Biochemist: The target is the YlbF family regulator from Senegalia massiliensis: MKLLSNSTLDIARELGKTIQDSEEYIEYIKSQEEYYNDSNTMKLKSKLDEKTKLYNKLLVEGQKTDIKNISLEIKELNKKLLKEKKYTNYIKCKSKVEKTIKNVDNILEYYTGISNSKGCNGCKK

The starting minibinder is: QSRFFASRLSEEEVEELIRRTMERNPDVDEEEAKEILSDEEVQLALEGMSGDEKVAYIIILALDA

A model of the two together, with the target as the first chain:
């Protein structure tokens, strides 16, 4: 005898545990630790984030002073960051897990006919 | 190559990014934005960015093309 909500949630918990035990999730967690612990990579990412926020602020305010210089810095920082193996490995490992989660979302949409856009883009639609 | 994620963005995600980009800066051409978004190195860079960062980066690439 099963109550729909209890049985369904038990299966969902098993799915979550299966993902946690997968090689791709374990690699993602390891890559995250290596990335966060690499000071050079973290400094590059922090600087890129800072410049990108400044660029967006200047665009909204309509200030054209230094926009070109900031654009060049962003391009250069991105180029440097993509050469950091700990960054690119983290991004690739994270993307594998995100693809698995998206595939689960797609399966649920297929069988229920109900779309959950929160899982597709996270916050934008 | 099982690890290849060259086209991680869905068609809907690409269209939304292009729409937001052109809304932020009308000088960006739709076909140019599609070409930019097809580049594997750009896709990898975008995967590490938030939505607002993605739009800014696409504008920068388009204006420096």
């Amino acid at each position: 005898m099963k109550l729909l909500s209890n049985s369904t949630l038990d299966i969902a918990r098993e799915l979550g545990k299966t993902i946690q035990d997968s090689e791709e999730y374990i690699e993602y967690i390891k890559s995250q630790e290596e990335y966060y612990n690499d000071s050079n990579t973290m400094k590059l990412k922090s600087k890129l984030d800072e410049k990108t926020k400044l660029y967006n602020k200047l665009l909204v305010e309509g200030q054209k002073t230094d926009i070109k210089n900031i654009s060049l810095e962003i391009k250069e920082l991105n180029k440097k960051l993509l050469k950091e193996k700990k960054y690119t490995n983290y991004i690739k490992c994270k993307s594998k897990v995100e693809k698995t989660i998206k595939n689960v979302d797609n399966i649920l949409e297929y069988y229920t006919g109900i779309s959950n856009s929160k899982g597709c883009n996270g916050c934008k639609k | 190559q099982s690890r290849f994620f060259a086209s991680r963005l869905s068609e809907e995600e690409v269209e939304e990014l292009i729409r937001r980009t052109m809304e932020r800066n009308p000088d960006v051409d739709e076909e140019e934005a599609k070409e930019i978004l097809s580049d594997e190195e750009v896709q990898l860079a975008l995967e590490g960015m938030s939505g607002d960062e993605k739009v800014a980066y696409i504008i920068i690439l388009a204006l420096d093309a």

Structural biologist: All structures and outcomes here are computed predictions, untested by experiment.

Biochemist: Binder Glu53, in helix 4, rests against target Thr52 near Asp49. Is predicted binding up, down or flat after p.Glu53Gln?

Structural biologist: Up, so it is carried forward. Gln53 stays against Thr52 and hydrogen-bonds to Asp49, probably replacing charge repulsion with attraction.

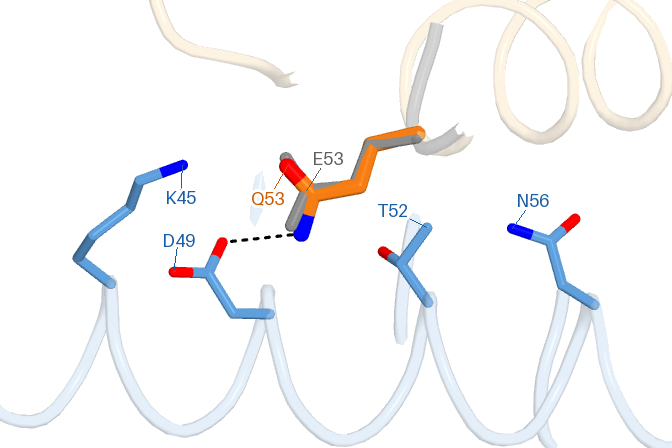
p.Glu53Gln near target Asp49 and Thr52, with the old side chain gray, the new orange and target residues blue. Throughout, dashed lines are the polar contacts of just the one model drawn; the text counts only contacts that most of the models share.

Biochemist: Binder Leu44, in helix 3, nestles against target Leu82, Thr88, Ile91 and Lys92. Is p.Leu44Ile predicted to bind worse than the best design so far?

Structural biologist: Yes, worse. Ile44 only grazes Leu82. Branching close to the backbone may keep it from filling this patch.

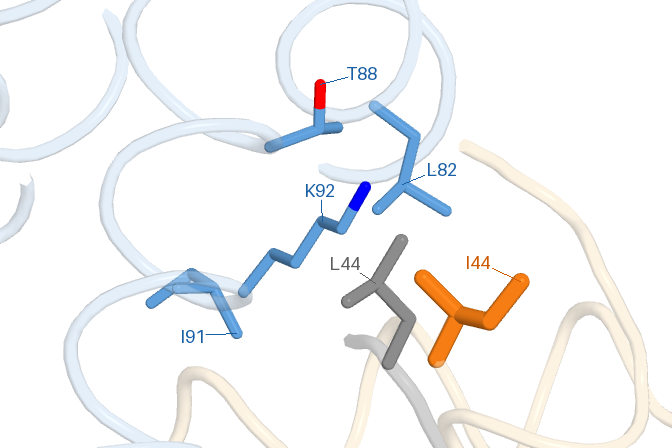
p.Leu44Ile with target Leu82, Thr88, Ile91 and Lys92.

Biochemist: Binder loop residue Phe5 brushes target Ser95 and Lys96, while Tyr57 lies against target Ile74 and Asn78. Briefly, p.Phe5Glu/p.Tyr57Gln and predicted binding?

Structural biologist: Impairs it greatly, leaving no reliable pose. Losing Tyr57's ring is a plausible cause, but neither mutation is isolated.

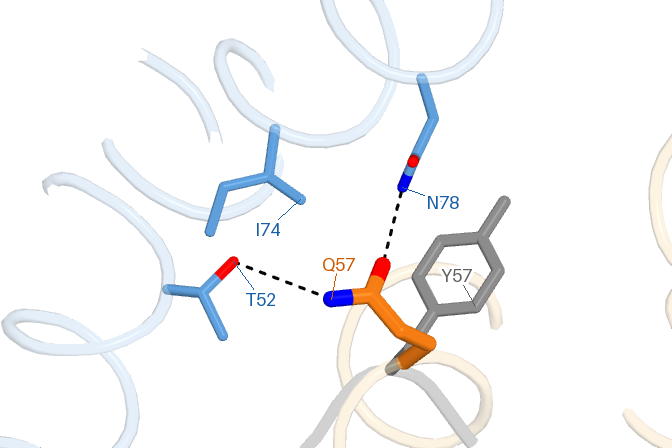
p.Tyr57Gln with target Thr52, Ile74 and Asn78.

Biochemist: Binder Gly48's backbone hydrogen-bonds to target Lys45, and Gln53 bonds to target Asp49. Is p.Gly48Asn/p.Gln53Tyr enhancing, neutral or detrimental for predicted affinity?

Structural biologist: Strongly detrimental, and the binder's placement becomes uncertain. Either larger residue might crowd the interface.

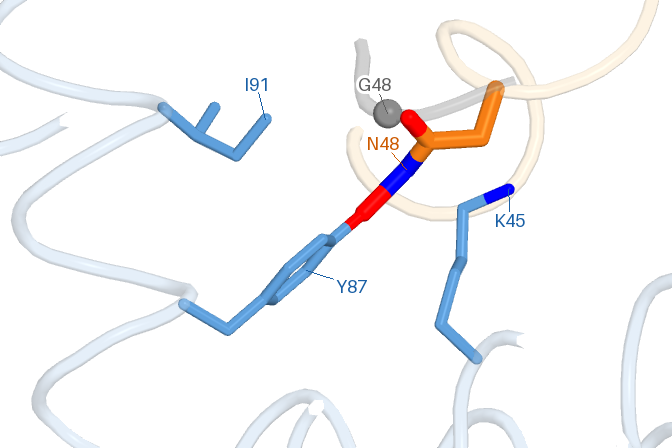
p.Gly48Asn with target Lys45, Tyr87 and Ile91.

Biochemist: Besides Phe5's light contact, binder Glu41 touches target Leu82, and Asp64 forms a salt bridge with target Lys75. Where does predicted binding go with p.Phe5His/p.Glu41Leu/p.Asp64Ser?

Structural biologist: Far down, without a dependable pose. Serine cannot form that salt bridge, though the other mutations may also matter.

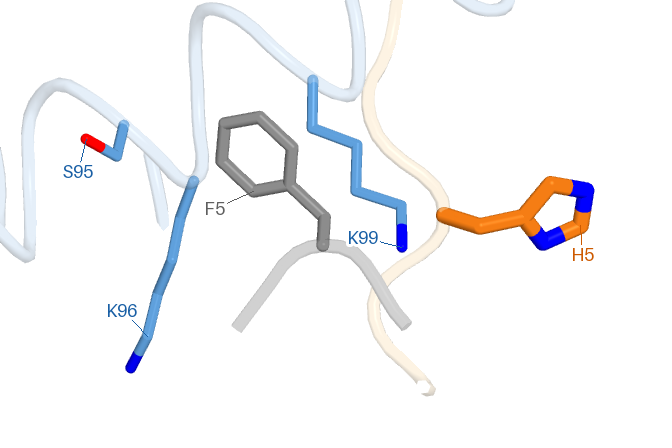
p.Phe5His, overlaid on the earlier pose, with target Ser95, Lys96 and Lys99.

Biochemist: Binder loop residue Met49 skims target Lys45 and Asn78, and Asp64 still pairs with target Lys75. Does p.Met49Phe/p.Asp64Tyr weaken modelled binding?

Structural biologist: Yes. Phe49 meets target Leu48 and Asn78, while Tyr64 lies along target Lys68, Ser71 and Leu72, with a backbone hydrogen bond to Lys75. The added packing may not repay the lost salt bridge.

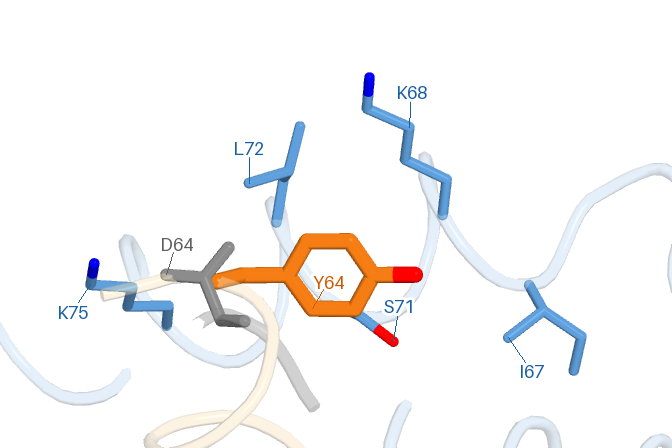
p.Asp64Tyr with target Lys68, Ser71, Leu72 and Lys75.

Biochemist: What does p.Met49Tyr alone, replacing that lightly engaged methionine, do to predicted binding?

Structural biologist: Impairs it. Tyr49 touches target Leu48 and hydrogen-bonds to target Asn78, so the contacts don't explain the decline. A ring may suit this loop poorly, which could also affect the preceding variant.

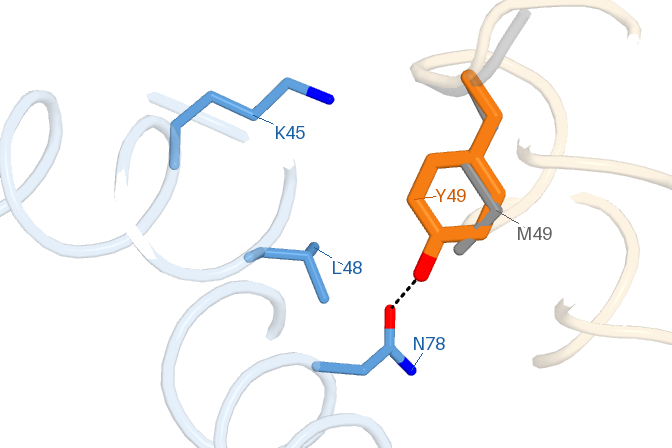
p.Met49Tyr with target Lys45, Leu48 and Asn78.

Biochemist: In helix 4, binder Ala56 sits against target Tyr55, and Tyr57 against target Ile74 and Asn78. How would you classify the predicted effect of p.Ala56Arg/p.Tyr57Leu?

Structural biologist: Severely detrimental, with no trustworthy arrangement. Arginine may not fit alanine's space, or leucine may be a poor substitute for the ring.

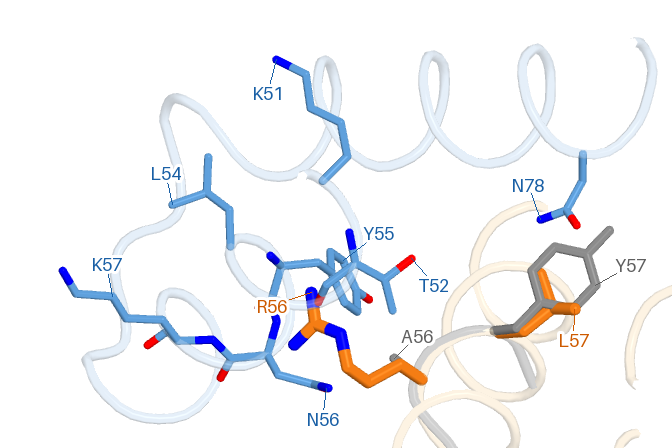
p.Ala56Arg/p.Tyr57Leu, overlaid on the earlier pose, with target Thr52, Tyr55, Asn56 and Asn78.

Biochemist: Binder Phe5 grazes target Ser95, Leu44 fills the patch around target Ile91, and Gln53 bonds to target Asp49. Predicted binding after p.Phe5Leu/p.Leu44Phe/p.Gln53Arg: up, down or flat?

Structural biologist: Sharply down. No convincing pose emerges, so contacts cannot tell us which mutation is responsible.

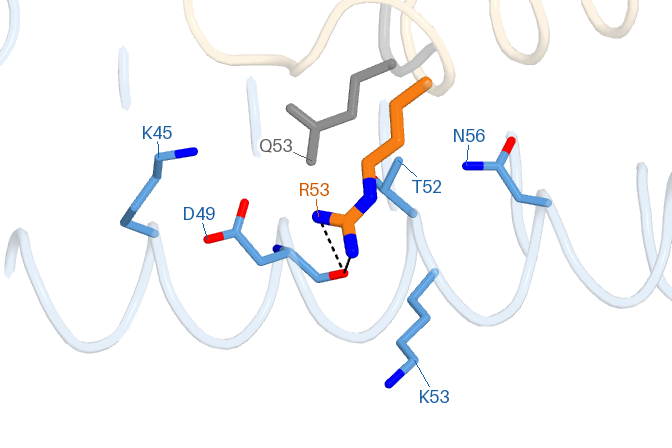
p.Gln53Arg with target Lys45, Asp49, Thr52 and Asn56.

Biochemist: Binder Glu15, in helix 1, has no steady target contact, and Leu44 occupies that same patch. Is p.Glu15Ala/p.Leu44Phe predicted to be worse than the best design so far?

Structural biologist: No, it's better, and both mutations stay. Phe44 touches target Leu82, Thr88, Ile91 and Lys92, perhaps filling the space more fully, though noncontacting Ala15 could contribute. The preceding setback thus points toward position 5 or 53.

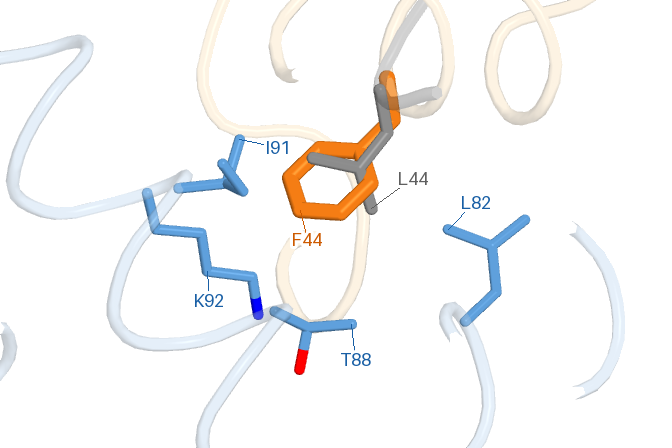
p.Leu44Phe with target Leu82, Thr88, Ile91 and Lys92.

Biochemist: Binder Ala45 just reaches target Asn78 and Leu82, and Tyr57 leans on target Ile74 and Asn78. Briefly, p.Ala45Val/p.Tyr57Arg and modelled binding?

Structural biologist: Impairs it badly, and the pose is unresolved. Every Tyr57 replacement so far accompanies a steep decline, suggesting its ring matters, but each has a companion mutation.

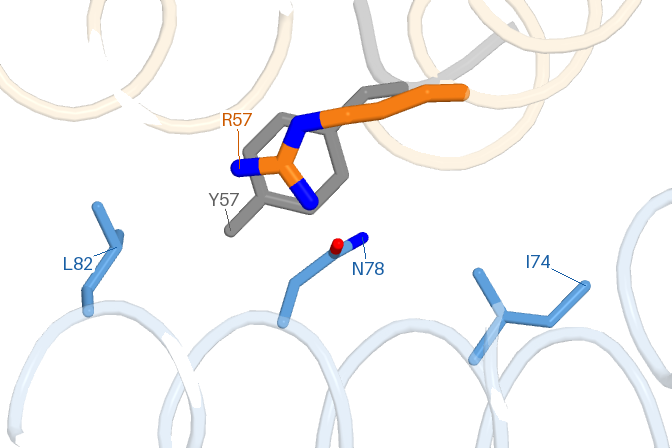
p.Tyr57Arg with target Ile74, Asn78 and Leu82.

Biochemist: Binder loop residue Ser7 makes no steady contact, while Phe44 covers the patch around target Ile91. Is p.Ser7Gln/p.Phe44Ser expected to enhance affinity, leave it alone or harm it?

Structural biologist: Harm it greatly. Gln7 finds no partner, and Ser44 retains only a glancing contact with target Leu82. Lost hydrophobic packing is the likelier cause.

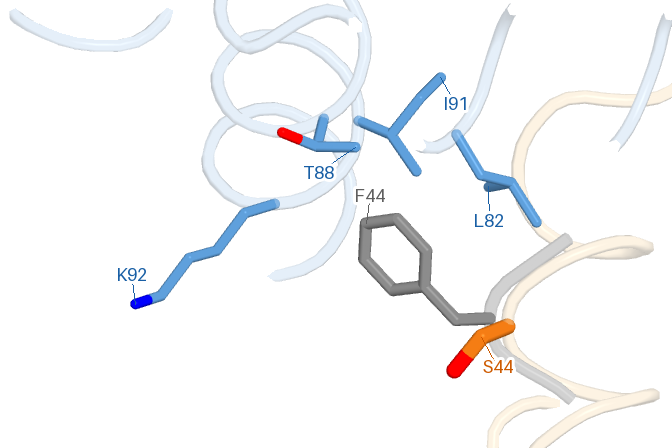
p.Phe44Ser with target Leu82, Thr88, Ile91 and Lys92.

Biochemist: Binder Arg24, in helix 1, hydrogen-bonds to target Asn56 and rests on target Leu59. Which way does predicted binding move with p.Arg24Ala?

Structural biologist: Down. Ala24 loses both contacts, presumably lacking the reach and the hydrogen-bond donor.

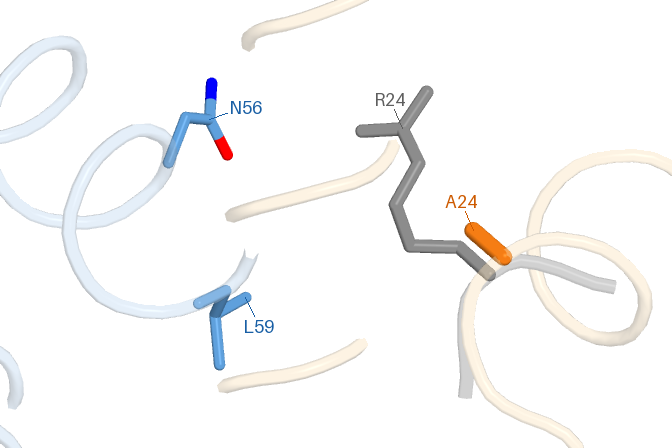
p.Arg24Ala with target Asn56 and Leu59.

Biochemist: Binder loop residue Arg3 has a backbone hydrogen bond with target Lys92. Is p.Arg3Gln predicted to bind worse?

Structural biologist: No, they're comparable, and Arg3 is retained. Gln3 has no steady contact, so that bond seems to add little.

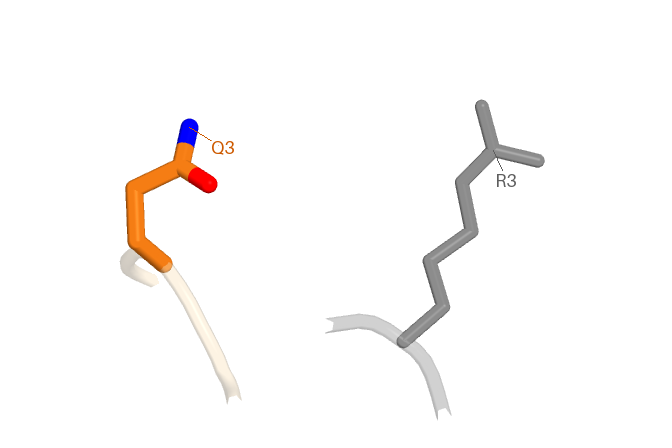
p.Arg3Gln, with the earlier binder overlaid on the new pose and no target residue close enough to draw.

Biochemist: Binder Ala6 and Ser7 in the loop, and Val14 in helix 1, all lack steady target contacts. What does p.Ala6Gly/p.Ser7Tyr/p.Val14Thr do to predicted binding?

Structural biologist: Improves it, and all are kept. Gly6's backbone hydrogen-bonds to target Lys99, Tyr7 settles against target Lys92 and Ser95, and Thr14 remains unengaged. The loop probably extends the interface, though individual contributions are unknown.

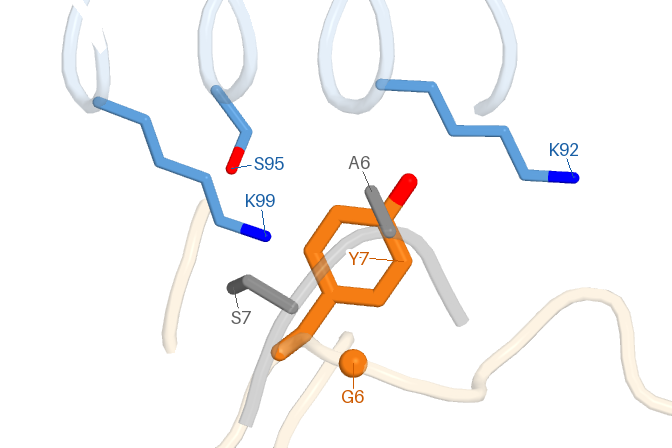
p.Ala6Gly/p.Ser7Tyr with target Lys92, Ser95 and Lys99.

Biochemist: Binder Glu35, in helix 2, has no steady contact, while Glu47, in helix 3, touches target Ile91 near Glu98. Is p.Glu35Arg/p.Glu47Leu enhancing, neutral or detrimental for predicted affinity?

Structural biologist: Enhancing, so both are adopted. Leu47 keeps the Ile91 contact without a negative charge beside Glu98, which plausibly helps. Arg35 finds no partner, but an indirect contribution remains possible.

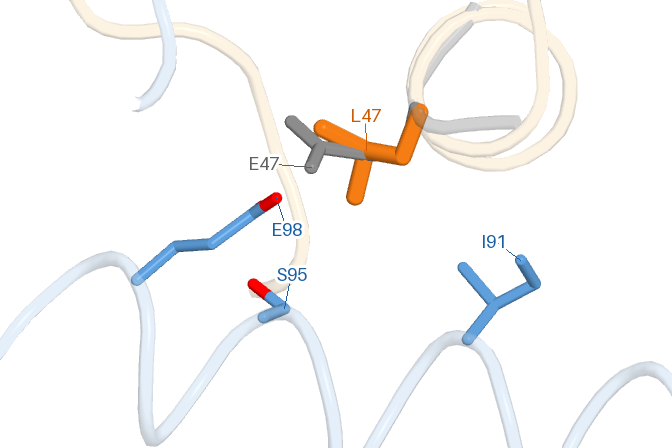
p.Glu47Leu with target Ile91, Ser95 and Glu98.

Biochemist: Which design is best overall?

Structural biologist: That last variant, carrying p.Ala6Gly/p.Ser7Tyr/p.Val14Thr/p.Glu15Ala/p.Glu35Arg/p.Leu44Phe/p.Glu47Leu/p.Glu53Gln. It is predicted to bind far better than the start, with a confidently modelled interface.

Its sequence is: QSRFFGYRLSEEETAELIRRTMERNPDVDEEEAKRILSDEEVQFALLGMSGDQKVAYIIILALDA

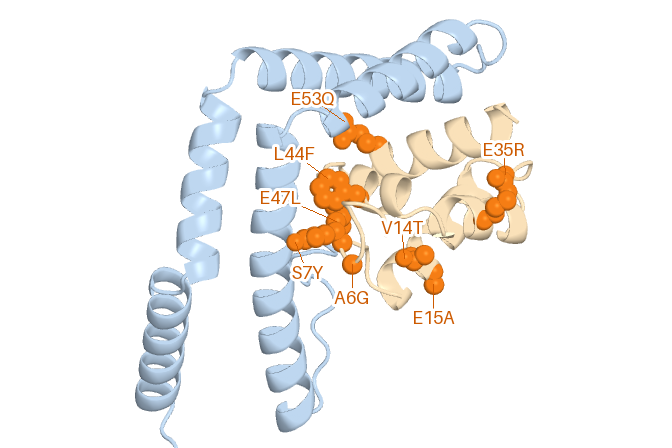
The final complex, with the target pale blue, the binder pale orange and side chains differing from the start as orange spheres.

Biochemist: So what does this target want from a binder?

Structural biologist: The predictions favor a large hydrophobic side chain at binder position 44, against target Leu82, Thr88, Ile91 and Lys92. Near the target's acids they favor uncharged residues: Gln53 beside Asp49 and, less certainly, Leu47 near Glu98. Binder Arg24 supplies a long hydrogen-bond donor for target Asn56, and Gly6 with Tyr7 appears to draw the loop onto the target.

Along binder helix 4, they favor keeping small Ala56 against target Tyr55, aromatic Tyr57 against target Asn78, and acidic Asp64 opposite target Lys75, although these were only changed in combinations. Binder Ile60, never varied, adds packing against target Tyr55, Ser71, Ile74 and Lys75.

They disfavor isoleucine or serine at binder position 44, a ring at 49, shortening Arg24 and placing acids beside target acids. Replacing binder Phe5, Gly48 or Gln53 also looks risky, on evidence from combined mutations alone.